Substitutions in an antibody Fv against the DUF6471 domain-containing protein

The target is the DUF6471 domain-containing protein from Alteromonadaceae; the binder is an antibody Fv, made of a VH and a VL chain, each numbered sequentially.

Target sequence: MDRNQWRMAVQRIVRSEMSIRGVKYQGLSDRLAEVGIDQTADNLRNKVNKGILGADLLLQILFVLNARALSVETIASVLDEHE

Starting binder, the first working design: VH: EVQLVESGGGLIQPGGSLRLSCVVSGFDLDDYYMSWIRQAPGKGLEWVSVIGDEDNHFYADSVKGRFTISRDSSQNTLYLQMNSLRAEDTAVYYCARYNGPLDAWGQGTLVTVSS VL: DIQMTQSPSPLSASVGDRVTITCQASQDVGHNRNWYQQKPGKAPKLLIHDTSKLQAGVPSRFSGSGSGTDFTFTISSLQPEDIATYYCQQSLSNPYTFGGGTKVEIK

Structure prediction before any mutation:
Amino acid sequence: MDRNQWRMAVQRIVRSEMSIRGVKYQGLSDRLAEVGIDQTADNLRNKVNKGILGADLLLQILFVLNARALSVETIASVLDEHE
Amino acid sequence: EVQLVESGGGLIQPGGSLRLSCVVSGFDLDDYYMSWIRQAPGKGLEWVSVIGDEDNHFYADSVKGRFTISRDSSQNTLYLQMNSLRAEDTAVYYCARYNGPLDAWGQGTLVTVSS
Amino acid sequence: DIQMTQSPSPLSASVGDRVTITCQASQDVGHNRNWYQQKPGKAPKLLIHDTSKLQAGVPSRFSGSGSGTDFTFTISSLQPEDIATYYCQQSLSNPYTFGGGTKVEIK
């Protein structure tokens, strides 16, 4: 697995949770702001599209989306998907 | 100030068609999922449809194939095209902004389907 | 679809009473629990999101809790202006279903 595949897995995980919860990047920015995290919708879109965000921001995003458990099996499944 | 204003309701016979409009202000329609919720007289809230974008929209089974949700981003307007209307579609139809919860609602527009 | 069972269906209480409304979801919804108030002749209004978080301007007598399949909504001291129908909703996944509603009346 190369770094690009891992970055796409991050993108897919975040986009999937956003889609299931019905939340776009402005809504995600609003939710993060409620818990004191300052990220603009444009910054979030850029970081998620590139799959380049810190592990702390990933956890913050999953937290404010009320995501279910993220398992190793889910990560493996996402890595097997084509873009 | 966030505002949502529905229009296009009215009295229609079974089998007829109506298009509901929801003009939003105070936010960009493209920044949020948008939903239609309906409430039959004296009854509870029923989710009807939600749209994120043109390729990402969903419908309740009771309206699937008859109703179409859409939007016009240039007019900041959400639409619900309702075809093949039935008596059980009689309700107040609300437009609502969705961000997990439905955090902003219009005042609703009444659709009455009666012969 | 996630089924939502709300109780009690109607509820009568006196001013100052503690009022409790519950919902049961057909599956675990995590923190994706919301409560709406609808006053007679008005559109619904979001009161509580993410199980227990009050919307801005919502009086502190309103509270929410829950875990797993359970939703609980409480008015600690019922006021005359709280006459309304209250709805629970799950926002875990579409269709984002509502409970049947609880009409709260003053006896």
């Amino acid at each position: 697995m190369d770094r690009n595949q891992w970055r796409m897995a991050v993108q897919r995980i975040v986009r999937s949770e956003m889609s299931i919860r019905g939340v776009k990047y402005q809504g995600l920015s609003d939710r993060l702001a409620e818990v004191g995290i300052d990220q603009t919708a444009d910054n979030l879109r850029n970081k998620v599209n590139k799959g380049i965000l810190g592990a702390d921001l990933l956890l913050q995003i999953l937290f404010v989306l009320n995501a279910r458990a993220l398992s190793v099996e889910t990560i493996a499944s996402v890595l097997d998907e084509h873009e | 100030e966030v505002q949502l204003v529905e229009s296009g309701g009215g009295l229609i016979q079974p089998g007829g068609s109506l298009r509901l409009s929801c003009v939003v202000s105070g936010f960009d329609l493209d920044d949020y999922y948008m939903s239609w919720i309906r409430q039959a007289p004296g009854k509870g809230l029923e989710w009807v449809s939600v749209i994120g974008d043109e390729d990402n929209h969903f419908y309740a089974d009771s309206v699937k194939g008859r109703f179409t949700i859409s939007r016009d981003s240039s007019q900041n307007t959400l639409y619900l095209q309702m075809n093949s209307l039935r008596a059980e579609d009689t309700a107040v139809y609300y437009c609502a902004r969705y961000n997990g919860p439905l955090d902003a609602w219009g005042q609703g527009t009444l659709v009455t389907v009666s012969s | 679809d996630i089924q939502m069972t709300q109780s009690p269906s109607p509820l009568s209480a006196s001013v100052g009473d503690r009022v409790t409304i519950t919902c049961q979801a057909s599956q675990d919804v995590g923190h994706n629990r919301n409560w709406y108030q609808q006053k007679p002749g008005k559109a619904p209004k979001l009161l509580i999101h993410d199980t227990s978080k009050l919307q801005a301007g919502v009086p502190s007598r309103f509270s929410g809790s829950g875990s797993g399949t359970d939703f609980t909504f409480t008015i600690s001291s019922l006021q005359p202006e709280d006459i309304a129908t209250y709805y629970c909703q799950q926002s875990l996944s579409n269709p984002y279903t509502f409970g049947g509603g609880t009409k709260v009346e003053i006896k």

Structures and effects alike are computed: nothing was measured in a lab, and each call rests on how a structure prediction model scores the interface.

What happens if the working design takes D31N in VH CDR-H1 and L92Y in VL CDR-L3?

Prediction: binding is essentially unchanged, and the working design stays as it is. VH Asn31 still rests against target Gln26, as Asp31 did. VL Tyr92 keeps the backbone hydrogen bond to target Arg21 and the contact with target Arg68. The likely reason is that both new side chains can fill the same roles, one polar and one large enough to cover an arginine.

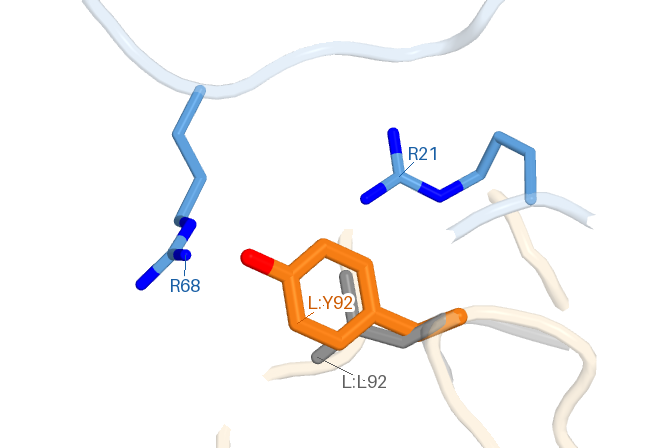
Close-up of VL L92Y with target Arg21 and Arg68; the old side chain is gray, the new one orange and the target blue. In every panel, a dashed line is a polar contact in that particular model; the text goes by what most predictions agree on, which may be fewer bonds.

How does the working design respond to Y98S in VH CDR-H3 with D50I in VL CDR-L2?

Prediction: binding is reduced, so neither substitution is kept. VH Tyr98 lies against target Gly22, while Ser98 makes only slight contact there. VL Asp50 hydrogen-bonds to target Asn66, and Ile50 has no steady contact. VL Leu92 also loses its contact with target Arg68. A plausible reason is that serine is too small, and isoleucine too nonpolar, to replace what was lost; the two effects can't be separated.

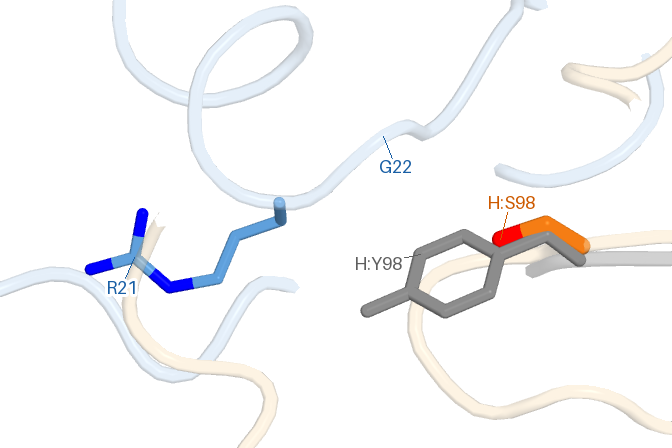
Close-up of VH Y98S beside target Arg21 and Gly22.

What do V29L in VL CDR-L1 and Y96P in VL CDR-L3 do together?

Prediction: binding is strongly improved, and this mutant becomes the working design. The contacts don't readily explain why. VL Tyr96 gives up a side-chain hydrogen bond to the backbone of target Ile20, and Pro96 has no steady contact in its place. VL Leu29 only grazes target Arg68, though VL Asn32 now also lies against target Asn66. Proline's rigidity may help hold the loop in shape, but the pair was tested only together.

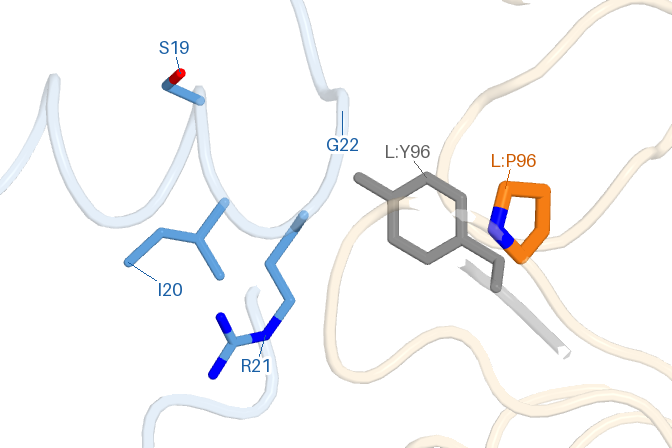
Close-up of VL Y96P near target Ser19, Ile20, Arg21 and Gly22.

With those two carried forward, what follows from Y33Q in CDR-H1 and N56P in CDR-H2, both in VH?

Prediction: the pair is computed to be highly unfavorable, and the working design stands. VH Tyr33 covers target Gly22, Val23 and Lys24; Gln33 no longer reaches Val23. VH Asn56 had only a light contact with target Ser19, which Pro56 loses. VH Asp53 gains a salt bridge with target Lys24, yet VH Gly52 loses its backbone hydrogen bond to that lysine. Glutamine probably falls short because it lacks tyrosine's broad aromatic ring.

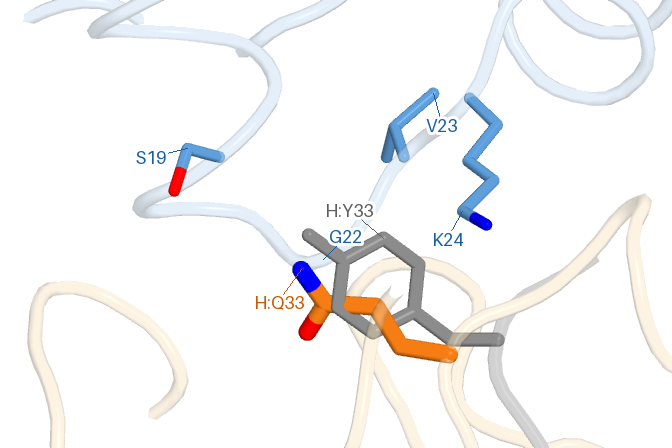
Close-up of VH Y33Q with target Ser19, Gly22, Val23 and Lys24.

What if CDR-H1 of VH carries D31V and Y32N?

Prediction: computed binding goes down sharply, and the mutant is dropped. In the working design, VH Asp31 and Tyr32 both rest on target Gln26, and Tyr32 hydrogen-bonds to target Asp30. Val31 and Asn32 merely brush target Lys24. VH Asn99 also loses its contacts with target Gly27. The likely reason is that valine offers no polar group and asparagine no ring, though the shares of blame are unknown.

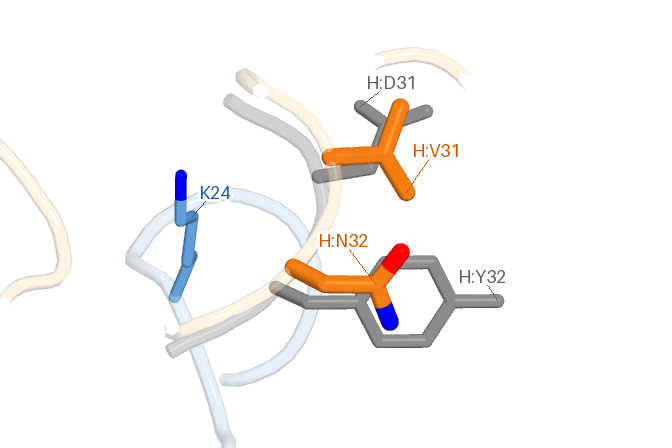
VH Y32N and D31V near target Lys24, with the old binder laid onto the new pose.

Can VH accept G52E in CDR-H2 along with Y98A in CDR-H3?

Prediction: the pair is expected to hurt badly, and the working design is kept. VH Glu52 retains the backbone hydrogen bond to target Lys24, but its acidic side chain forms no salt bridge there. VH Ala98 keeps a faint contact with target Gly22 and loses the one with Arg21. Elsewhere, VL Asp28 loses its salt bridge with target Arg68. One possible reason is bulk, since glutamate brings a long side chain where glycine had none.

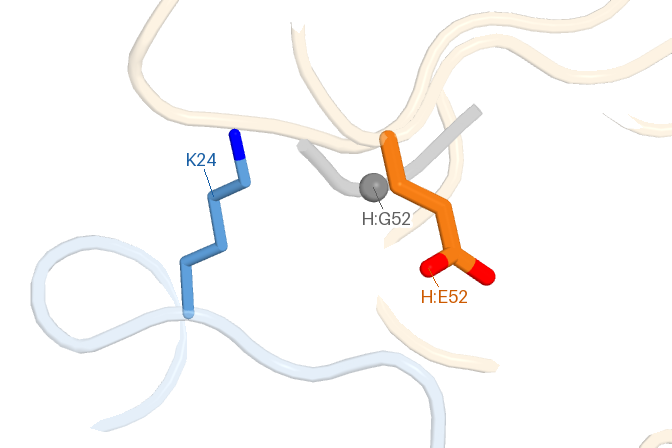
Close-up of VH G52E and target Lys24.

What is the effect of Y98L in VH CDR-H3 and G30R in VL CDR-L1?

Prediction: binding is weaker, and neither substitution is carried forward. Locally the contacts grow: VH Leu98 settles against target Gly22, and VL Arg30 lies along target Ala67 and Arg68, with a side-chain hydrogen bond to the backbone of Ala67. The losses are elsewhere, among them the salt bridge between VL Asp28 and target Arg68. A plausible reason is that Arg30 puts a second positive charge beside Arg68.

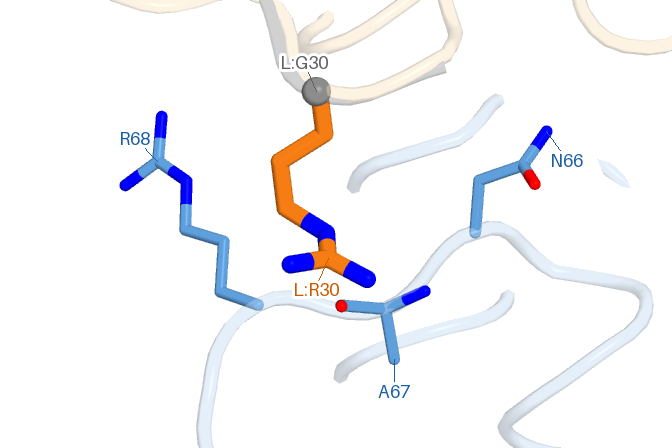
Close-up of VL G30R with target Asn66, Ala67 and Arg68.

What happens when D31N returns in VH, now paired with N56I in CDR-H2?

Prediction: this mutant is computed to be unfavorable, and the working design does not change. VH Asn31 again keeps the contact with target Gln26. VH Ile56 loses the slight touch on target Ser19 that Asn56 had. VH Asp53 gains a salt bridge with target Lys24, while VH Asn99 loses its side-chain hydrogen bond to the backbone of target Gly27. Because D31N made no difference in its earlier pairing, greasy Ile56 is the likelier problem, but that is not isolated.

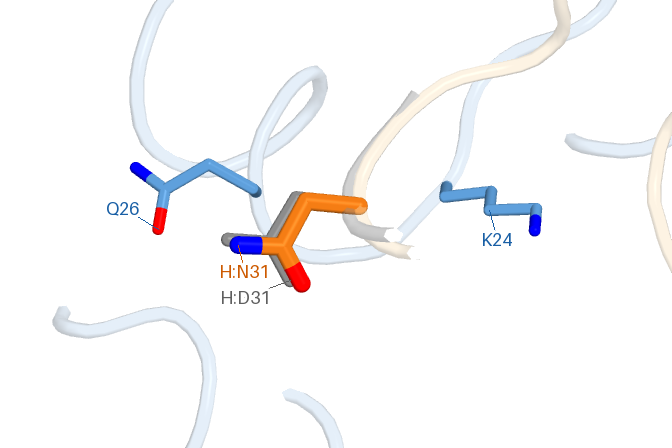
Close-up of VH D31N with target Lys24 and Gln26.

How does Y32D in VH CDR-H1 fare beside L92F in VL CDR-L3?

Prediction: binding is reduced by a wide margin, so the working design remains. VL Phe92 preserves both of Leu92's contacts, with target Arg21 and Arg68. VH Asp32, by contrast, loses Tyr32's contact with target Gln26 and its hydrogen bond to target Asp30, keeping only a light touch on Lys24. The likely reason is that aspartate has no ring and brings a negative charge into a spot where the target already has Asp30.

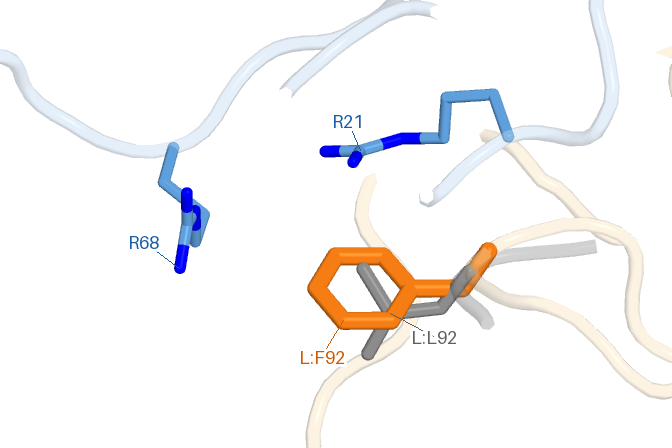
Close-up of VL L92F with target Arg21 and Arg68.

What do G52D in VH CDR-H2 and D28E in VL CDR-L1 bring?

Prediction: computed binding drops heavily, and both substitutions are left out. VH Gly52's backbone hydrogen bond to target Lys24 shrinks to a slight contact at Asp52. VL Asp28 has a salt bridge with target Arg68, but Glu28 has no steady contact despite its equal charge. VH Tyr32 also loses its hold on target Gln26 and Asp30. Added length is the plausible common thread, since both new side chains are larger than the old.

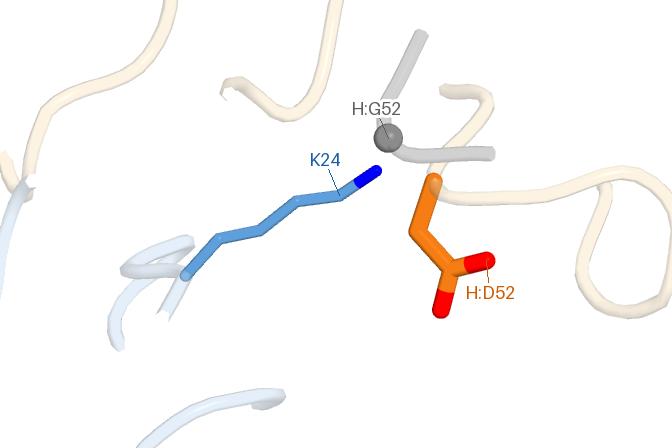
Close-up of VH G52D and target Lys24.

Does the interface tolerate Y33L in VH CDR-H1 with N32F in VL CDR-L1?

Prediction: the pair is strongly unfavorable by computation, and the working design stays. The model can't settle on a placement for this mutant, so its new contacts can't be read. At stake are VH Tyr33's coverage of target Gly22, Val23 and Lys24, and VL Asn32's hydrogen bonds to target Asn66. Leucine lacks the aromatic ring and phenylalanine the polar group, which probably matters, though not in known proportion.

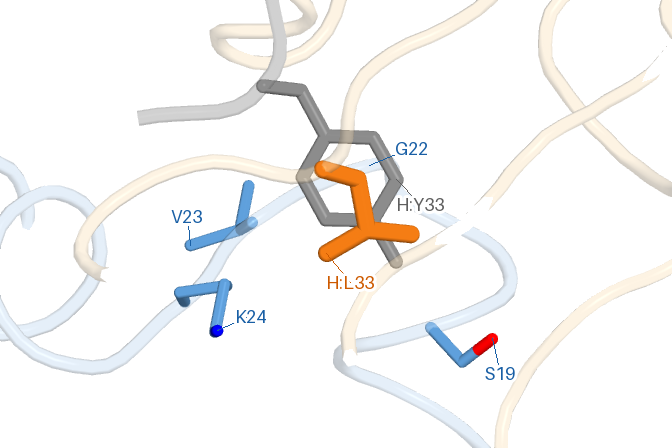
Close-up of VH Y33L with target Ser19, Gly22, Val23 and Lys24.

What if both neighboring tyrosines of VH CDR-H1 change, as Y32I and Y33E?

Prediction: the mutant is expected to bind far more weakly, and it is not kept. Again the model finds no dependable placement, so only the old contacts can be discussed. VH Tyr32 serves target Gln26 and Asp30, while VH Tyr33 serves Gly22, Val23 and Lys24. Neither isoleucine nor glutamate has an aromatic ring, and losing two rings at once is the likely cause.

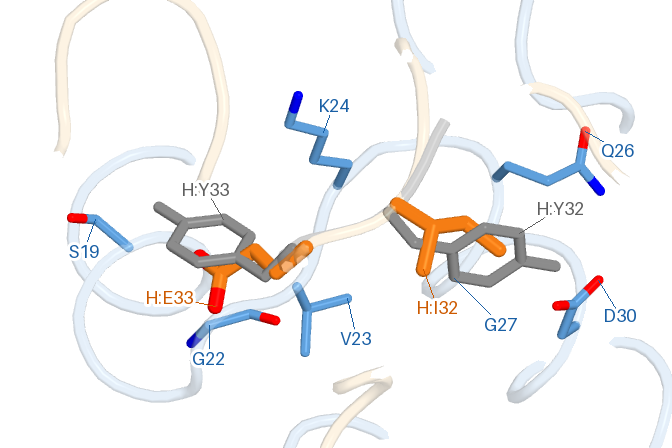
VH Y33E and Y32I, laid onto the earlier design's pose, near target residues including Gly22, Lys24, Gln26 and Asp30.

What follows from N99D and P101S, both in VH CDR-H3?

Prediction: binding is weaker, and the working design is unchanged. VH Asp99 keeps the backbone hydrogen bond to target Arg31 and adds a salt bridge with it, but loses Asn99's contacts with target Gly27, including a side-chain hydrogen bond to its backbone. VH Ser101 loses a faint touch on Arg31. VH Tyr32 also lets go of target Gln26 and Asp30. Presumably the new charge pairing does not repay these losses.

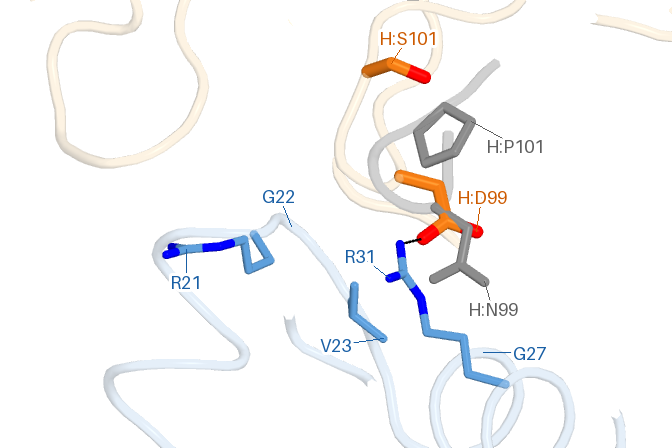
Close-up of VH N99D and P101S with target Arg21, Gly22, Val23, Gly27 and Arg31.

How do S93N and N94V, side by side in VL CDR-L3, affect the design?

Prediction: binding is improved, and both substitutions join the working design. VL Val94 forms a backbone-to-backbone hydrogen bond with target Ile20, where Asn94 had only a slight contact. VL Asn93 still touches Ile20 lightly and now reaches Arg21 as well. VH Tyr33 loses its contact with target Val23. The new backbone bond is a reasonable explanation, but the two substitutions are not separated.

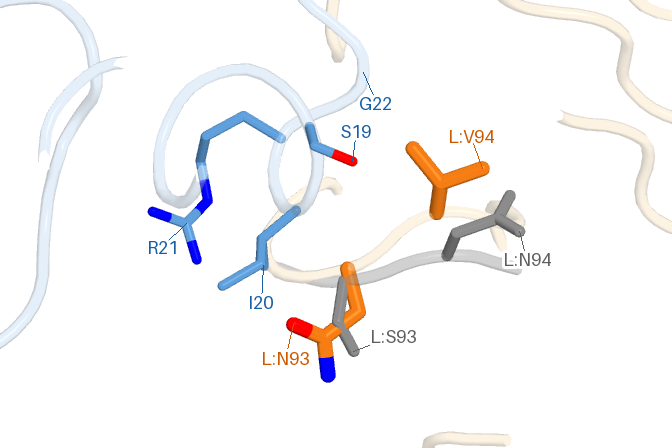
Close-up of VL N94V and S93N with target Ser19, Ile20, Arg21 and Gly22.

On this updated design, what do D28T in VH CDR-H1 and L92D in VL CDR-L3 do?

Prediction: binding is reduced, and the working design holds. VH position 28 has no steady target contact before or after. VL Asp92 keeps the backbone hydrogen bond to target Arg21 but loses Leu92's contact with Arg68, and forms no salt bridge with either arginine. VL Asn32 and Asp50 each lose a hydrogen bond at target Asn66. Aspartate's smaller nonpolar surface is a likely contributor.

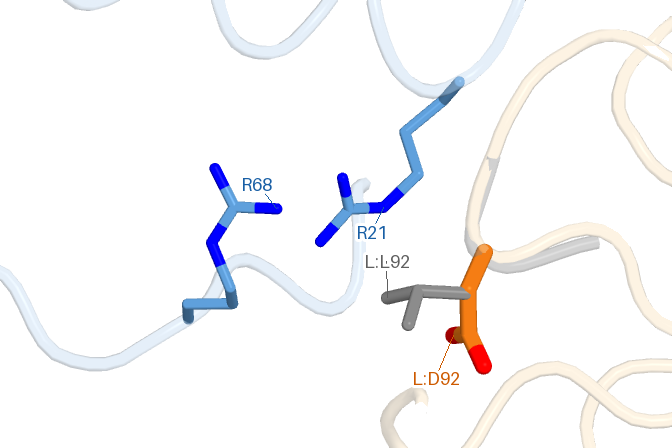
Close-up of VL L92D with target Arg21 and Arg68.

What if L92D comes instead with N32S in VL CDR-L1?

Prediction: this pair too is computed to be unfavorable, and it is set aside. VL Ser32 keeps one hydrogen bond to target Asn66 but loses Asn32's bond to that residue's backbone and the contact alongside it. VL Asp92 now has only light contact with target Ile20 and Arg21. Serine's shorter side chain probably explains the thinner hold on Asn66.

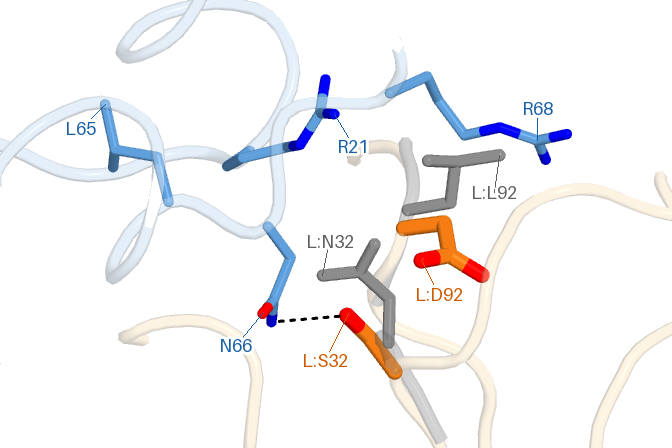
Close-up of VL N32S and L92D with target Arg21, Leu65, Asn66 and Arg68.

And what if L92D is joined by V94L, also in VL CDR-L3?

Prediction: binding goes down by a large step, and the working design stays. VL Leu94 keeps the backbone bond with target Ile20 and even adds contact with Gly22. VL Asp92 again loses Leu92's contact with target Arg68, and VL Asp50 loses its hydrogen bond to Asn66. The contacts don't fully explain so large a drop; leucine's extra bulk may strain the loop.

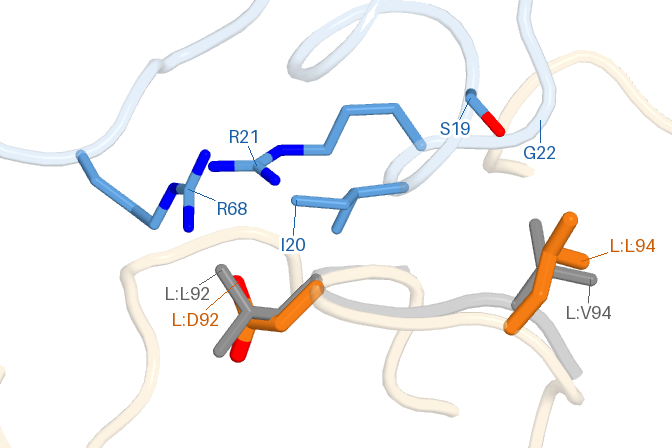
Close-up of VL V94L and L92D with target residues including Ile20, Arg21, Gly22 and Arg68.

Which design is the overall best? It is the starting binder with V29L, Y96P, S93N and N94V, all in VL, and its predicted binding is far stronger than the start's.

Final binder: VH: EVQLVESGGGLIQPGGSLRLSCVVSGFDLDDYYMSWIRQAPGKGLEWVSVIGDEDNHFYADSVKGRFTISRDSSQNTLYLQMNSLRAEDTAVYYCARYNGPLDAWGQGTLVTVSS VL: DIQMTQSPSPLSASVGDRVTITCQASQDLGHNRNWYQQKPGKAPKLLIHDTSKLQAGVPSRFSGSGSGTDFTFTISSLQPEDIATYYCQQSLNVPPTFGGGTKVEIK

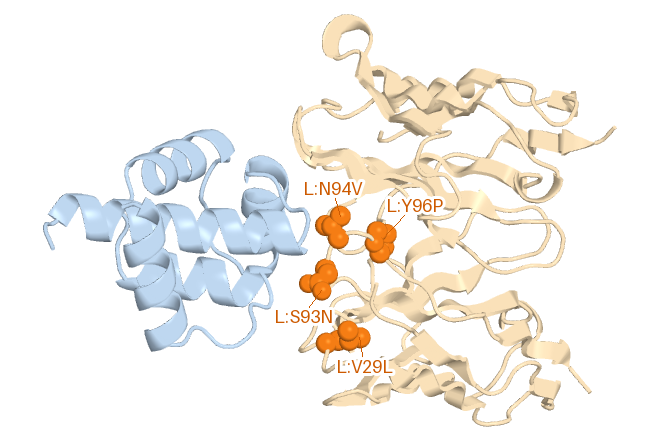
The whole final complex, with the target pale blue, the binder pale orange and the side chains that differ from the start shown as orange spheres.

What does this target want from a binder? In VH, the predictions favor tyrosine at 32 and 33: every replacement tried was much worse, though always in a pair. Gly52, beside target Lys24, is best left without a side chain. Position 31 seems to accept Asp or Asn. Tyr98 and Asn99 are also best kept, the first for its size against Gly22, the second for its polar side chain at Gly27.

In VL, the predictions favor polar Asn32 and Asp50 at target Asn66, and Asp28 at Arg68. Position 92 wants a sizeable nonpolar or aromatic side chain: Leu serves, Tyr matched it in one pair, Phe kept its contacts in a pair that failed, and Asp was worse with three different partners. Pro96 with Leu29, and Val94 with Asn93, are favored as pairs. What to avoid is a small or charged side chain where a large one covers the target, added bulk at Gly52, and extra positive charge near Arg68. A newly gained salt bridge is no guarantee, since several weaker mutants had one.